The binder, an antibody Fv, covers a mixed surface on an mRNA interferase from Enterococcus. Strands supply a hydrophobic patch beside a run of basic residues, loops present polar side chains and backbone groups, and a helical stretch offers a lysine and a leucine. All structures here are computer predictions, and every effect is calculated from the modelled interface rather than measured.

Target: MVRQGDILFIDLNPTKGNEMAKKRPCVVVSNDYYNKSFNTVLVMPISSSKKYLEEKFVRSNAFQTVTETQKSKVQGTILCQHIRSVDLLHRSNLEVVDTVTAEMKERLSEITKYFF

Starting design: VH: EVQLQESGPSLVKPSQTLSLTCSVTGDNVEYQVWSWIRKFPGNKLEYMGYITYEGEKGYHPSLKSRISITRDTSKNQYYLQLNSVTTEDTATYYCASGNLIVWGAGTTVTVSS VL: DIVLTQSPATLSVTPGDSVSLSCRASQSVKNNLHWYQQKSHESPRLLIKYASTLMSGIPSRFSGSGSGTDFTLSINSVETEDFGMYFCQQNYGELPTFGGGTKLEIK

In silico complex, binder last:
């Protein structure tokens, strides 16, 4: 069972335009009740691009630099504005490879409130 | 637990291509950023380059014309190829995770006639 | 390229001494500066990440400080197992770079 804060590799293809593409790590941001109740989950993709270390991105809550994870396996920047509903069964092998820290999980939850 | 092991020749002649393999166990090579680093005689470390989980690559500017980093997900390995070597390429070569937490044991390569 | 300059190149001390190792970056790396120890015939070992965060399993006598361009690794009461090379490493720029190293040796 996938939980809020879990990181999985998800095939985001196909996409159009400025949508995030490719197989990449994504963090589950939907809560555990939602994840248990529905066949899709809400995720935010992670990018390894170092351009997101530039000041204009670091100052924005939409870009969350990953400095620590529970297993220290995943690095990059969480692109919060690319939040997406995905079917994990059909877009992943359901392998949880890492989990964000409790602090980051709470921060991402707070950030989603700013979209609405 | 993640383990990395370098393999390849210990002696390479000048002008030849150095080819090294990093075998990854305890993790999927597709799921991480992977690096090559070398330590010269005199204890100087040089970051050579990386391959990301998206398949993007970055190389040290002085090596760009002769370096290639690739991976093979079916073998769970990634590779270093360094063309046209000289004696200045004599070093201990390490594979490492992209966050530079997990390192292989290193393999010493001597470039000599 | 972000150049990291470490000083001193060699630091000779007696076990029990407290020491500080310096790393200066050619431009700001914010807190994206990390410290490694490498003993003879071993791979580098990460001691401190992000300037001041001690890695699990590293003795508390190690600490790090600084931000921007000036960073310090401190060892309070050096033990015999601490002798070896120490490298700083930045991961802010396009590519990681390492400092030239400080050799911590017994006086």
């Amino acid at each position: 069972m996938v939980r809020q804060g879990d990181i999985l590799f998800i095939d985001l293809n196909p996409t159009k335009g400025n949508e995030m593409a490719k197989k990449r790590p994504c963090v589950v941001v939907s809560n555990d009740y939602y994840n248990k109740s529905f066949n899709t989950v809400l995720v935010m993709p992670i990018s390894s691009s170092k351009k997101y270390l530039e000041e204009k991105f670091v100052r924005s809550n939409a870009f969350q630099t990953v400095t620590e994870t529970q297993k220290s396996k995943v690095q990059g920047t969480i692109l919060c504005q690319h939040i997406r509903s995905v079917d994990l069964l059909h877009r992943s092998n359901l392998e949880v490879v890492d989990t964000v820290t409790a602090e980051m999980k709470e921060r991402l939850s707070e950030i989603t409130k700013y979209f609405f | 637990e993640v383990q990395l092991q370098e393999s390849g020749p210990s002696l390479v002649k000048p002008s030849q291509t150095l080819s090294l393999t990093c075998s990854v166990t305890g993790d999927n090579v597709e799921y991480q950023v992977w690096s090559w680093i070398r330590k010269f005689p005199g204890n100087k470390l040089e970051y050579m380059g990386y391959i990301t989980y998206e398949g993007e690559k970055g190389y040290h500017p002085s090596l760009k014309s002769r370096i290639s980093i690739t991976r093979d997900t079916s073998k769970n390995q990634y590779y270093l190829q360094l063309n046209s070597v000289t004696t200045e390429d004599t070093a201990t070569y390490y594979c490492a995770s992209g966050n530079l937490i997990v390192w292989g044991a290193g393999t010493t390569v001597t470039v000599s006639s | 390229d972000i150049v990291l300059t470490q000083s001193p190149a060699t630091l000779s001390v007696t076990p029990g001494d407290s020491v500080s190792l310096s790393c200066r970056a050619s431009q700001s790396v914010k807190n994206n500066l990390h410290w490694y120890q490498q003993k003879s015939h071993e791979s580098p070992r990460l001691l401190i990440k992000y300037a001041s965060t001690l890695m699990s399993g590293i003795p508390s006598r190690f600490s790090g400080s600084g931000s921007g361009t000036d960073f310090t690794l401190s060892i309070n009461s050096v033990e015999t197992e601490d002798f070896g090379m120490y490298f700083c490493q930045q991961n802010y720029g396009e590519l990681p770079t390492f400092g030239g190293g400080t050799k911590l040796e017994i006086k």

Numbering is sequential along each chain and follows no antibody scheme. At the start, heavy-chain CDR-H1 and CDR-H2 meet the target's F9, P25 and V97 and its basic run, K22 to R24. The light chain reaches the target's K50 and L53 through CDR-L3. Each round makes a substitution in the working design, the best one so far, and is compared with it.

Round 1 tries light-chain K30Y, which is predicted to impair binding. The lysine, in CDR-L1, forms a salt bridge with the target's E55, while the tyrosine variant cannot be placed reliably. Trading a flexible, positive side chain for a neutral ring probably suits this acidic neighbourhood poorly. K30 stays.

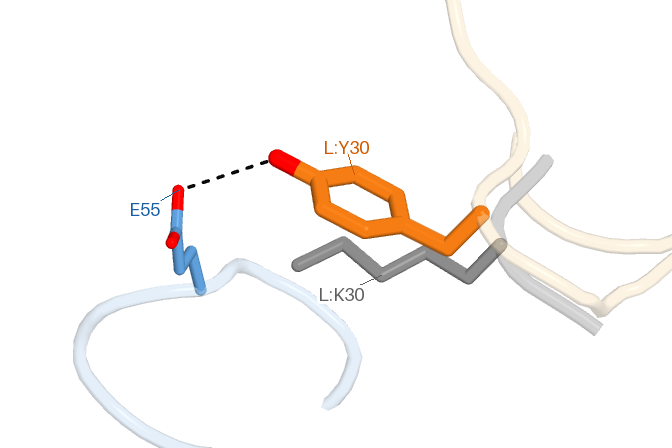
Light-chain K30Y beside the target's E55, with the old side chain in gray, the new one in orange and target residues in blue. Here and below, any dashes link polar atoms that lie close in one sampled model; the text follows the consensus of the predictions, so the two can differ.

With light-chain N91A in round 2, computed binding goes down sharply. This CDR-L3 asparagine hydrogen-bonds to the target's K50, and a methyl group cannot stand in for its amide. The prediction leaves the alanine variant's position uncertain, so the lost bond is a likely cause rather than an established one. N91 is retained.

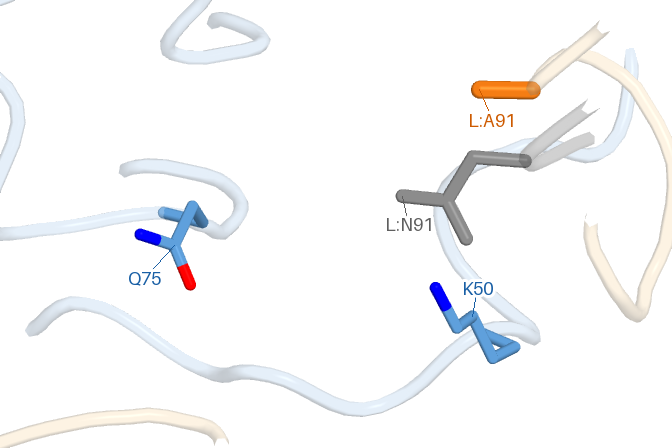
Light-chain N91A with the target's K50 and Q75.

Round 3 brings heavy-chain Q32L, and the variant is predicted to bind far worse. The CDR-H1 glutamine hydrogen-bonds to the backbone of K73 in a target loop; for leucine, no dependable arrangement emerges. Leucine is of similar size but has no polar tip, and may leave that backbone without a partner. The working design keeps Q32.

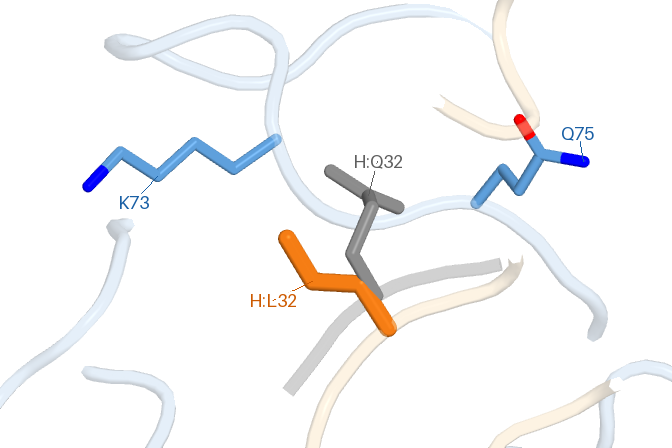
Heavy-chain Q32L near the target's K73 and Q75.

In round 4, light-chain Y92L is predicted to improve binding. Both the old and the new CDR-L3 side chain rest against L53 on the target's helical stretch. The partner is unchanged, so the gain may come from shape, with a compact, branched side chain fitting the target leucine more neatly than a flat ring. L92 enters the working design.

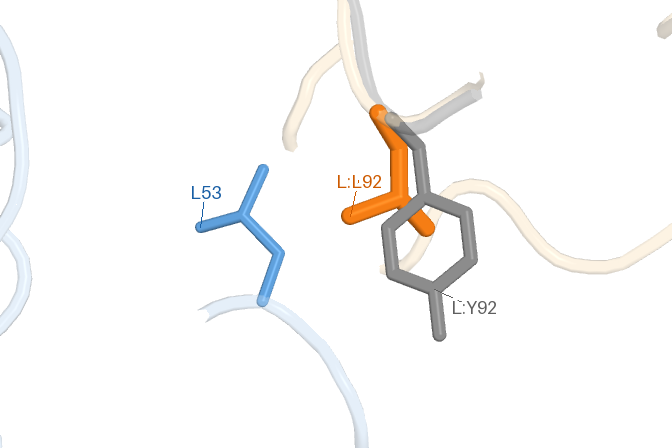
Light-chain Y92L against the target's L53.

Heavy-chain E30N, in round 5, is predicted to impair binding severely. The CDR-H1 glutamate has lain along the target's K23 and formed a salt bridge with it, whereas the asparagine variant yields no trustworthy placement. Asparagine is both shorter and uncharged, and either difference could matter opposite a lysine. E30 remains.

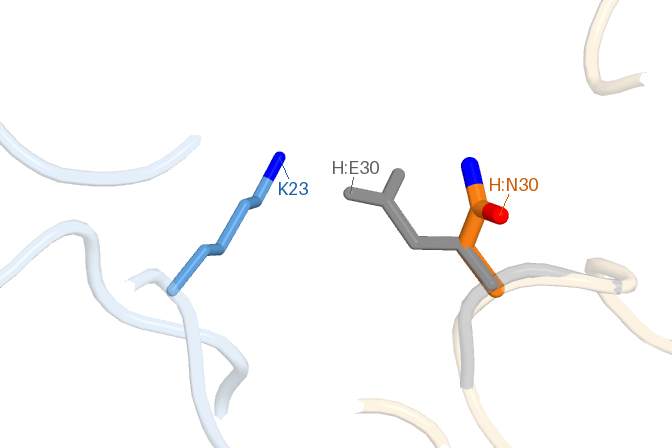
Heavy-chain E30N facing the target's K23.

Round 6 tests heavy-chain V33I, and computed binding goes up. Valine at this CDR-H1 position leans on the target's Q75. Isoleucine keeps that contact and also reaches the target's S48. Its extra carbon appears to fill space between these loop residues while preserving the branched shape of valine. I33 is carried forward.

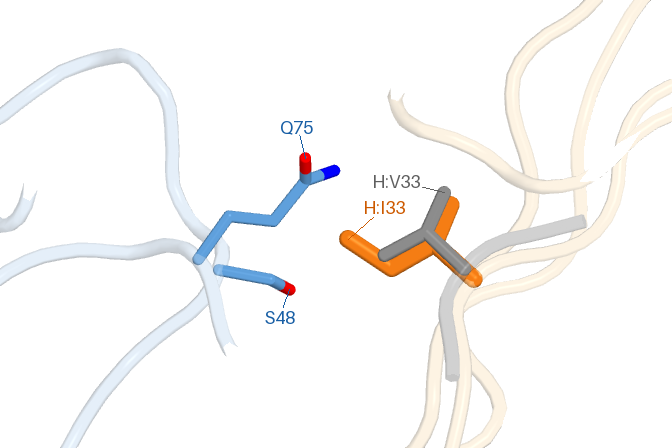
Heavy-chain V33I with the target's S48 and Q75.

For light-chain G93A in round 7, predicted binding is about the same. Glycine and alanine both hydrogen-bond to the target's K50 through their own backbone. Since this CDR-L3 contact needs no side chain, the added methyl seems to be tolerated without contributing. The working design stays with G93.

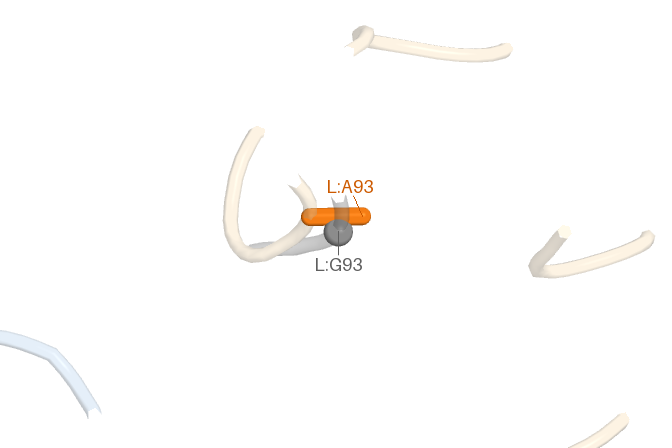
Light-chain G93A, with no target residue close enough to be drawn.

In round 8, the heavy-chain G98F variant is predicted to bind worse. The CDR-H3 glycine only grazes the target's Q75. Phenylalanine presses against the target's K50, and heavy-chain Q32 gains a hydrogen bond to Q75. These additions do not explain the decline, though the ring might crowd K50 or strain a loop that relies on glycine's flexibility. G98 is kept.

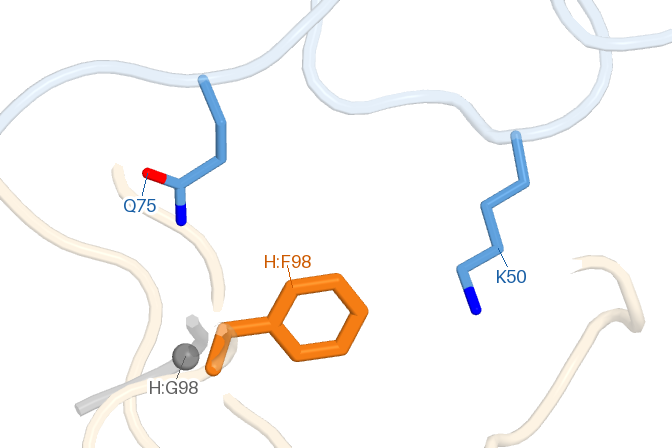
Heavy-chain G98F with the target's K50 and Q75.

Round 9 introduces light-chain K30R, which is predicted to bind better. The lysine's salt bridge with the target's E55 gives way to a hydrogen bond from arginine to the backbone of the target's L53, so that bridge is evidently dispensable. Together with the tyrosine result, this suggests that the site favors a long, basic side chain, and that arginine's broad hydrogen-bonding tip finds a better fit. R30 joins L92 and I33 in the working design.

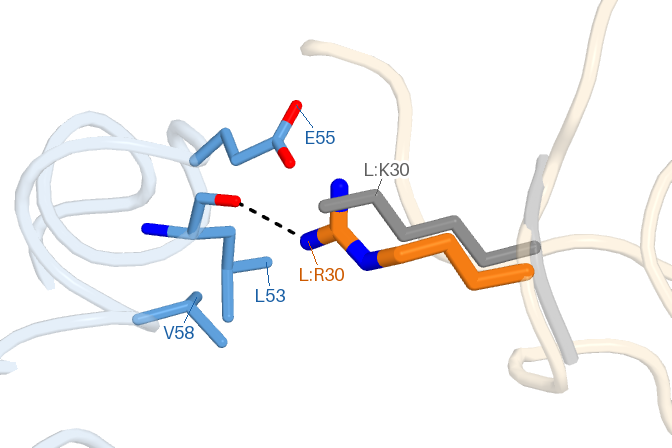
Light-chain K30R among the target's L53, E55 and V58.

Computed binding goes down with heavy-chain Y53H in round 10. The CDR-H2 tyrosine sits against the target's F9, P25 and S48 and hydrogen-bonds to the backbone of S48 and Q75. Histidine retains only the contacts with F9 and P25. Nearby, heavy-chain I33 and T52 lose touch with S48, and heavy-chain E54 no longer lies against the target's R24. Heavy-chain Y31 gains a close contact and a hydrogen bond with the target's E95, but this does not compensate. The smaller ring presumably cannot span the distance from hydrophobic patch to loop backbone, loosening its neighbours too. Y53 stays.

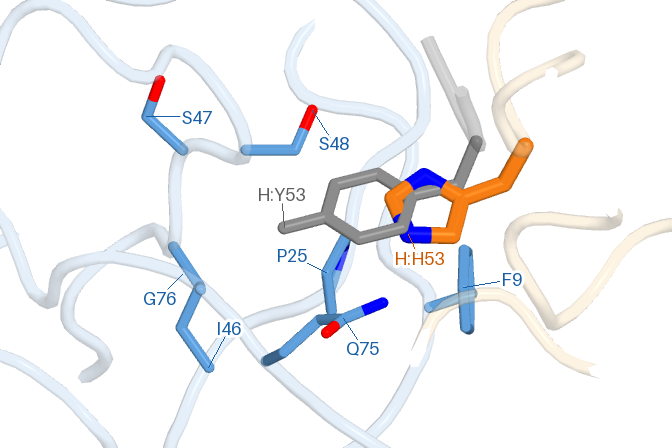
Heavy-chain Y53H with target residues including F9, P25, S48 and Q75.

Heavy-chain I101E, in round 11, leaves computed binding essentially level. The CDR-H3 isoleucine merely brushes the target's S72, and glutamate finds no lasting partner. Elsewhere in the heavy chain, E30 settles against the target's K23 and Y31 hydrogen-bonds to its E95, while N99 loses its bond to the S72 backbone. The position seems peripheral, and these shifts may offset one another. I101 is retained.

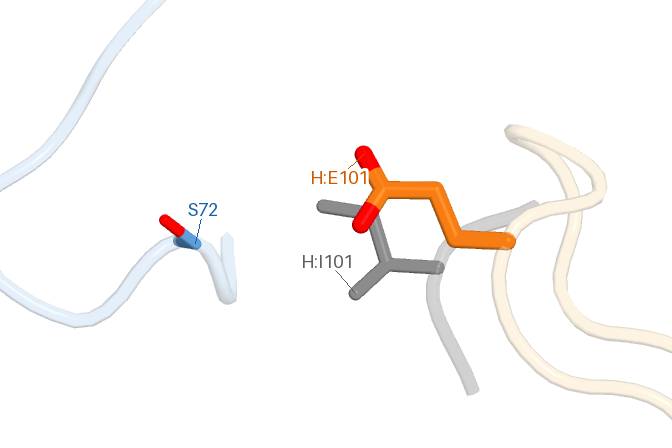
Heavy-chain I101E near the target's S72.

Round 12 makes light-chain N32Y, with no clear change in predicted binding. The CDR-L1 asparagine hardly reaches the target's L53, whereas tyrosine lies against it. Light-chain L92 and R30 already engage that residue, so further coverage may have little to add. N32 remains.

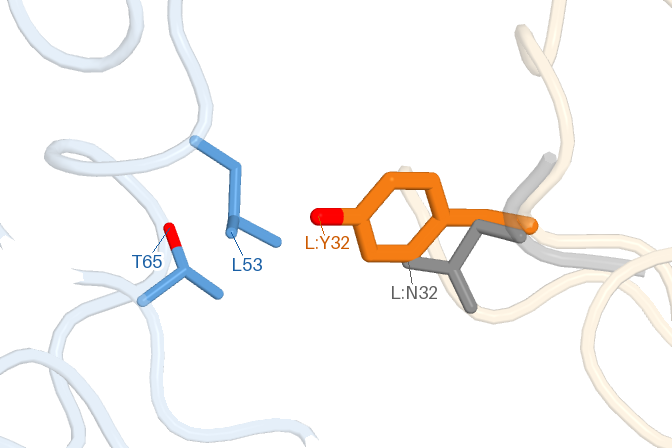
Light-chain N32Y with the target's L53 and T65.

In round 13, the heavy-chain E56D variant is predicted to bind about as well as the working design. Either acid at this CDR-H2 position forms a salt bridge with the target's K22, and heavy-chain Y31 picks up a hydrogen bond to the target's E95 in the variant. A flexible lysine on a loop can probably adjust to the shorter aspartate. E56 is kept.

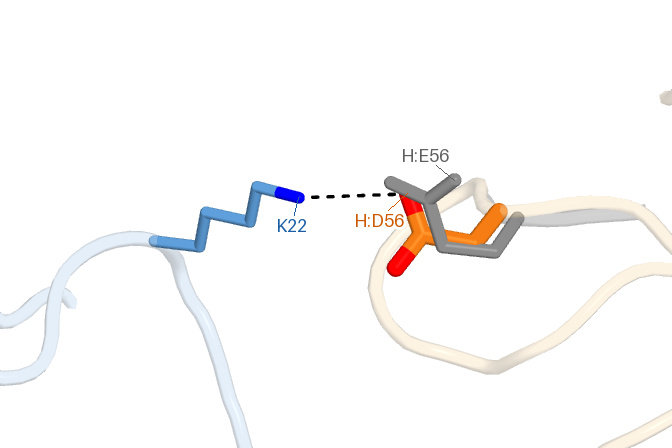
Heavy-chain E56D opposite the target's K22.

Predicted binding holds steady with heavy-chain Y31F in round 14. Both rings cover the target's F9 and V97 from CDR-H1, but phenylalanine lacks tyrosine's hydrogen bond to the target's N93. The ring therefore seems to do the useful work, with the hydroxyl adding little. The working design continues with Y31.

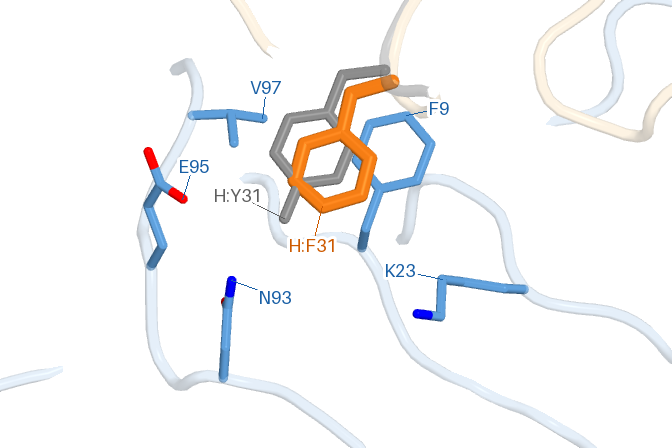
Heavy-chain Y31F with target residues including F9, N93 and V97.

Light-chain P96I, in round 15, makes little difference to computed binding. Proline and isoleucine alike make only glancing contact with the target's K50, so this CDR-L3 position probably contributes little directly. P96 stays.

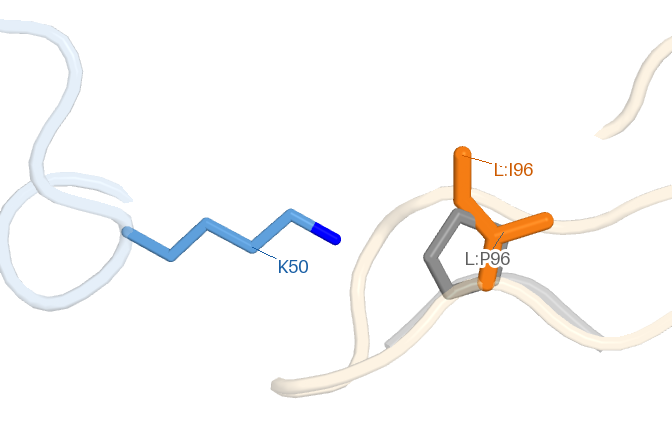
Light-chain P96I near the target's K50.

Round 16 tries light-chain L92F, and computed binding goes down. Phenylalanine meets the target's L53, as leucine does, so the contacts alone do not separate them. Both aromatic residues seen here fare worse than leucine, which points to ring shape or bulk rather than tyrosine's hydroxyl as the drawback. L92 is retained.

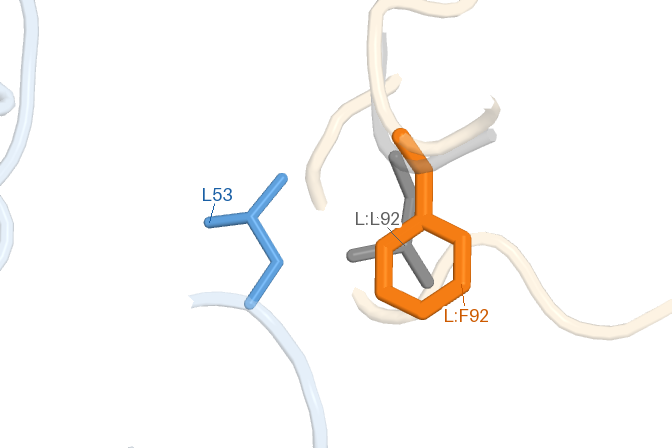
Light-chain L92F against the target's L53.

The best design overall carries heavy-chain V33I with light-chain K30R and Y92L. It is predicted to bind far better than the starting design, and its interface is modelled with confidence.

Final design: VH: EVQLQESGPSLVKPSQTLSLTCSVTGDNVEYQIWSWIRKFPGNKLEYMGYITYEGEKGYHPSLKSRISITRDTSKNQYYLQLNSVTTEDTATYYCASGNLIVWGAGTTVTVSS VL: DIVLTQSPATLSVTPGDSVSLSCRASQSVRNNLHWYQQKSHESPRLLIKYASTLMSGIPSRFSGSGSGTDFTLSINSVETEDFGMYFCQQNLGELPTFGGGTKLEIK

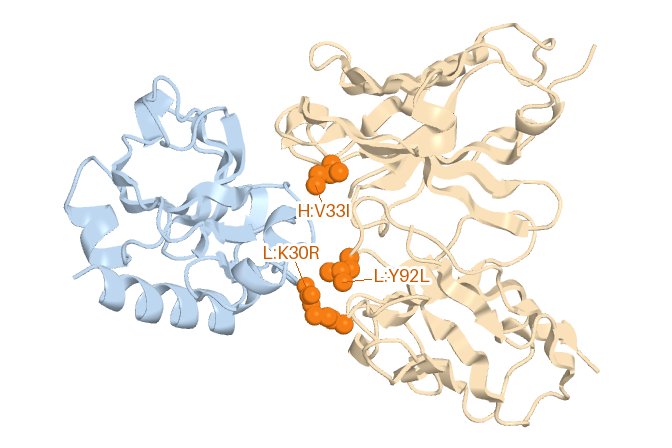
The whole final complex, with the target in pale blue, the binder in pale orange and the side chains that differ from the start as orange spheres.

Against this target, the predictions favor acids opposite the basic run: glutamate at heavy-chain 30 for K23, and glutamate or aspartate at heavy-chain 56 for K22. Heavy-chain E54 pairs with R24, though it is never varied. The hydrophobic patch suits aromatic rings, with either tyrosine or phenylalanine at heavy-chain 31, and tyrosine at heavy-chain 53, where it also reaches loop backbone. Amide side chains are favored at heavy-chain 32, facing the target's K73 backbone, and at light-chain 91, facing its K50. Isoleucine at heavy-chain 33 fits against the target's S48 and Q75, while the target's L53 is best met by leucine at light-chain 92 and arginine at light-chain 30.

The predictions most strongly disfavor removing the charge at heavy-chain 30 or the amides at heavy-chain 32 and light-chain 91. They also argue against histidine at heavy-chain 53 and against the aromatic rings tried at light-chain 30, light-chain 92 and heavy-chain 98. Substitutions at lightly engaged positions bring no computed gain, even when they add contact. Here, predicted binding improves through refining side chains that already meet the target.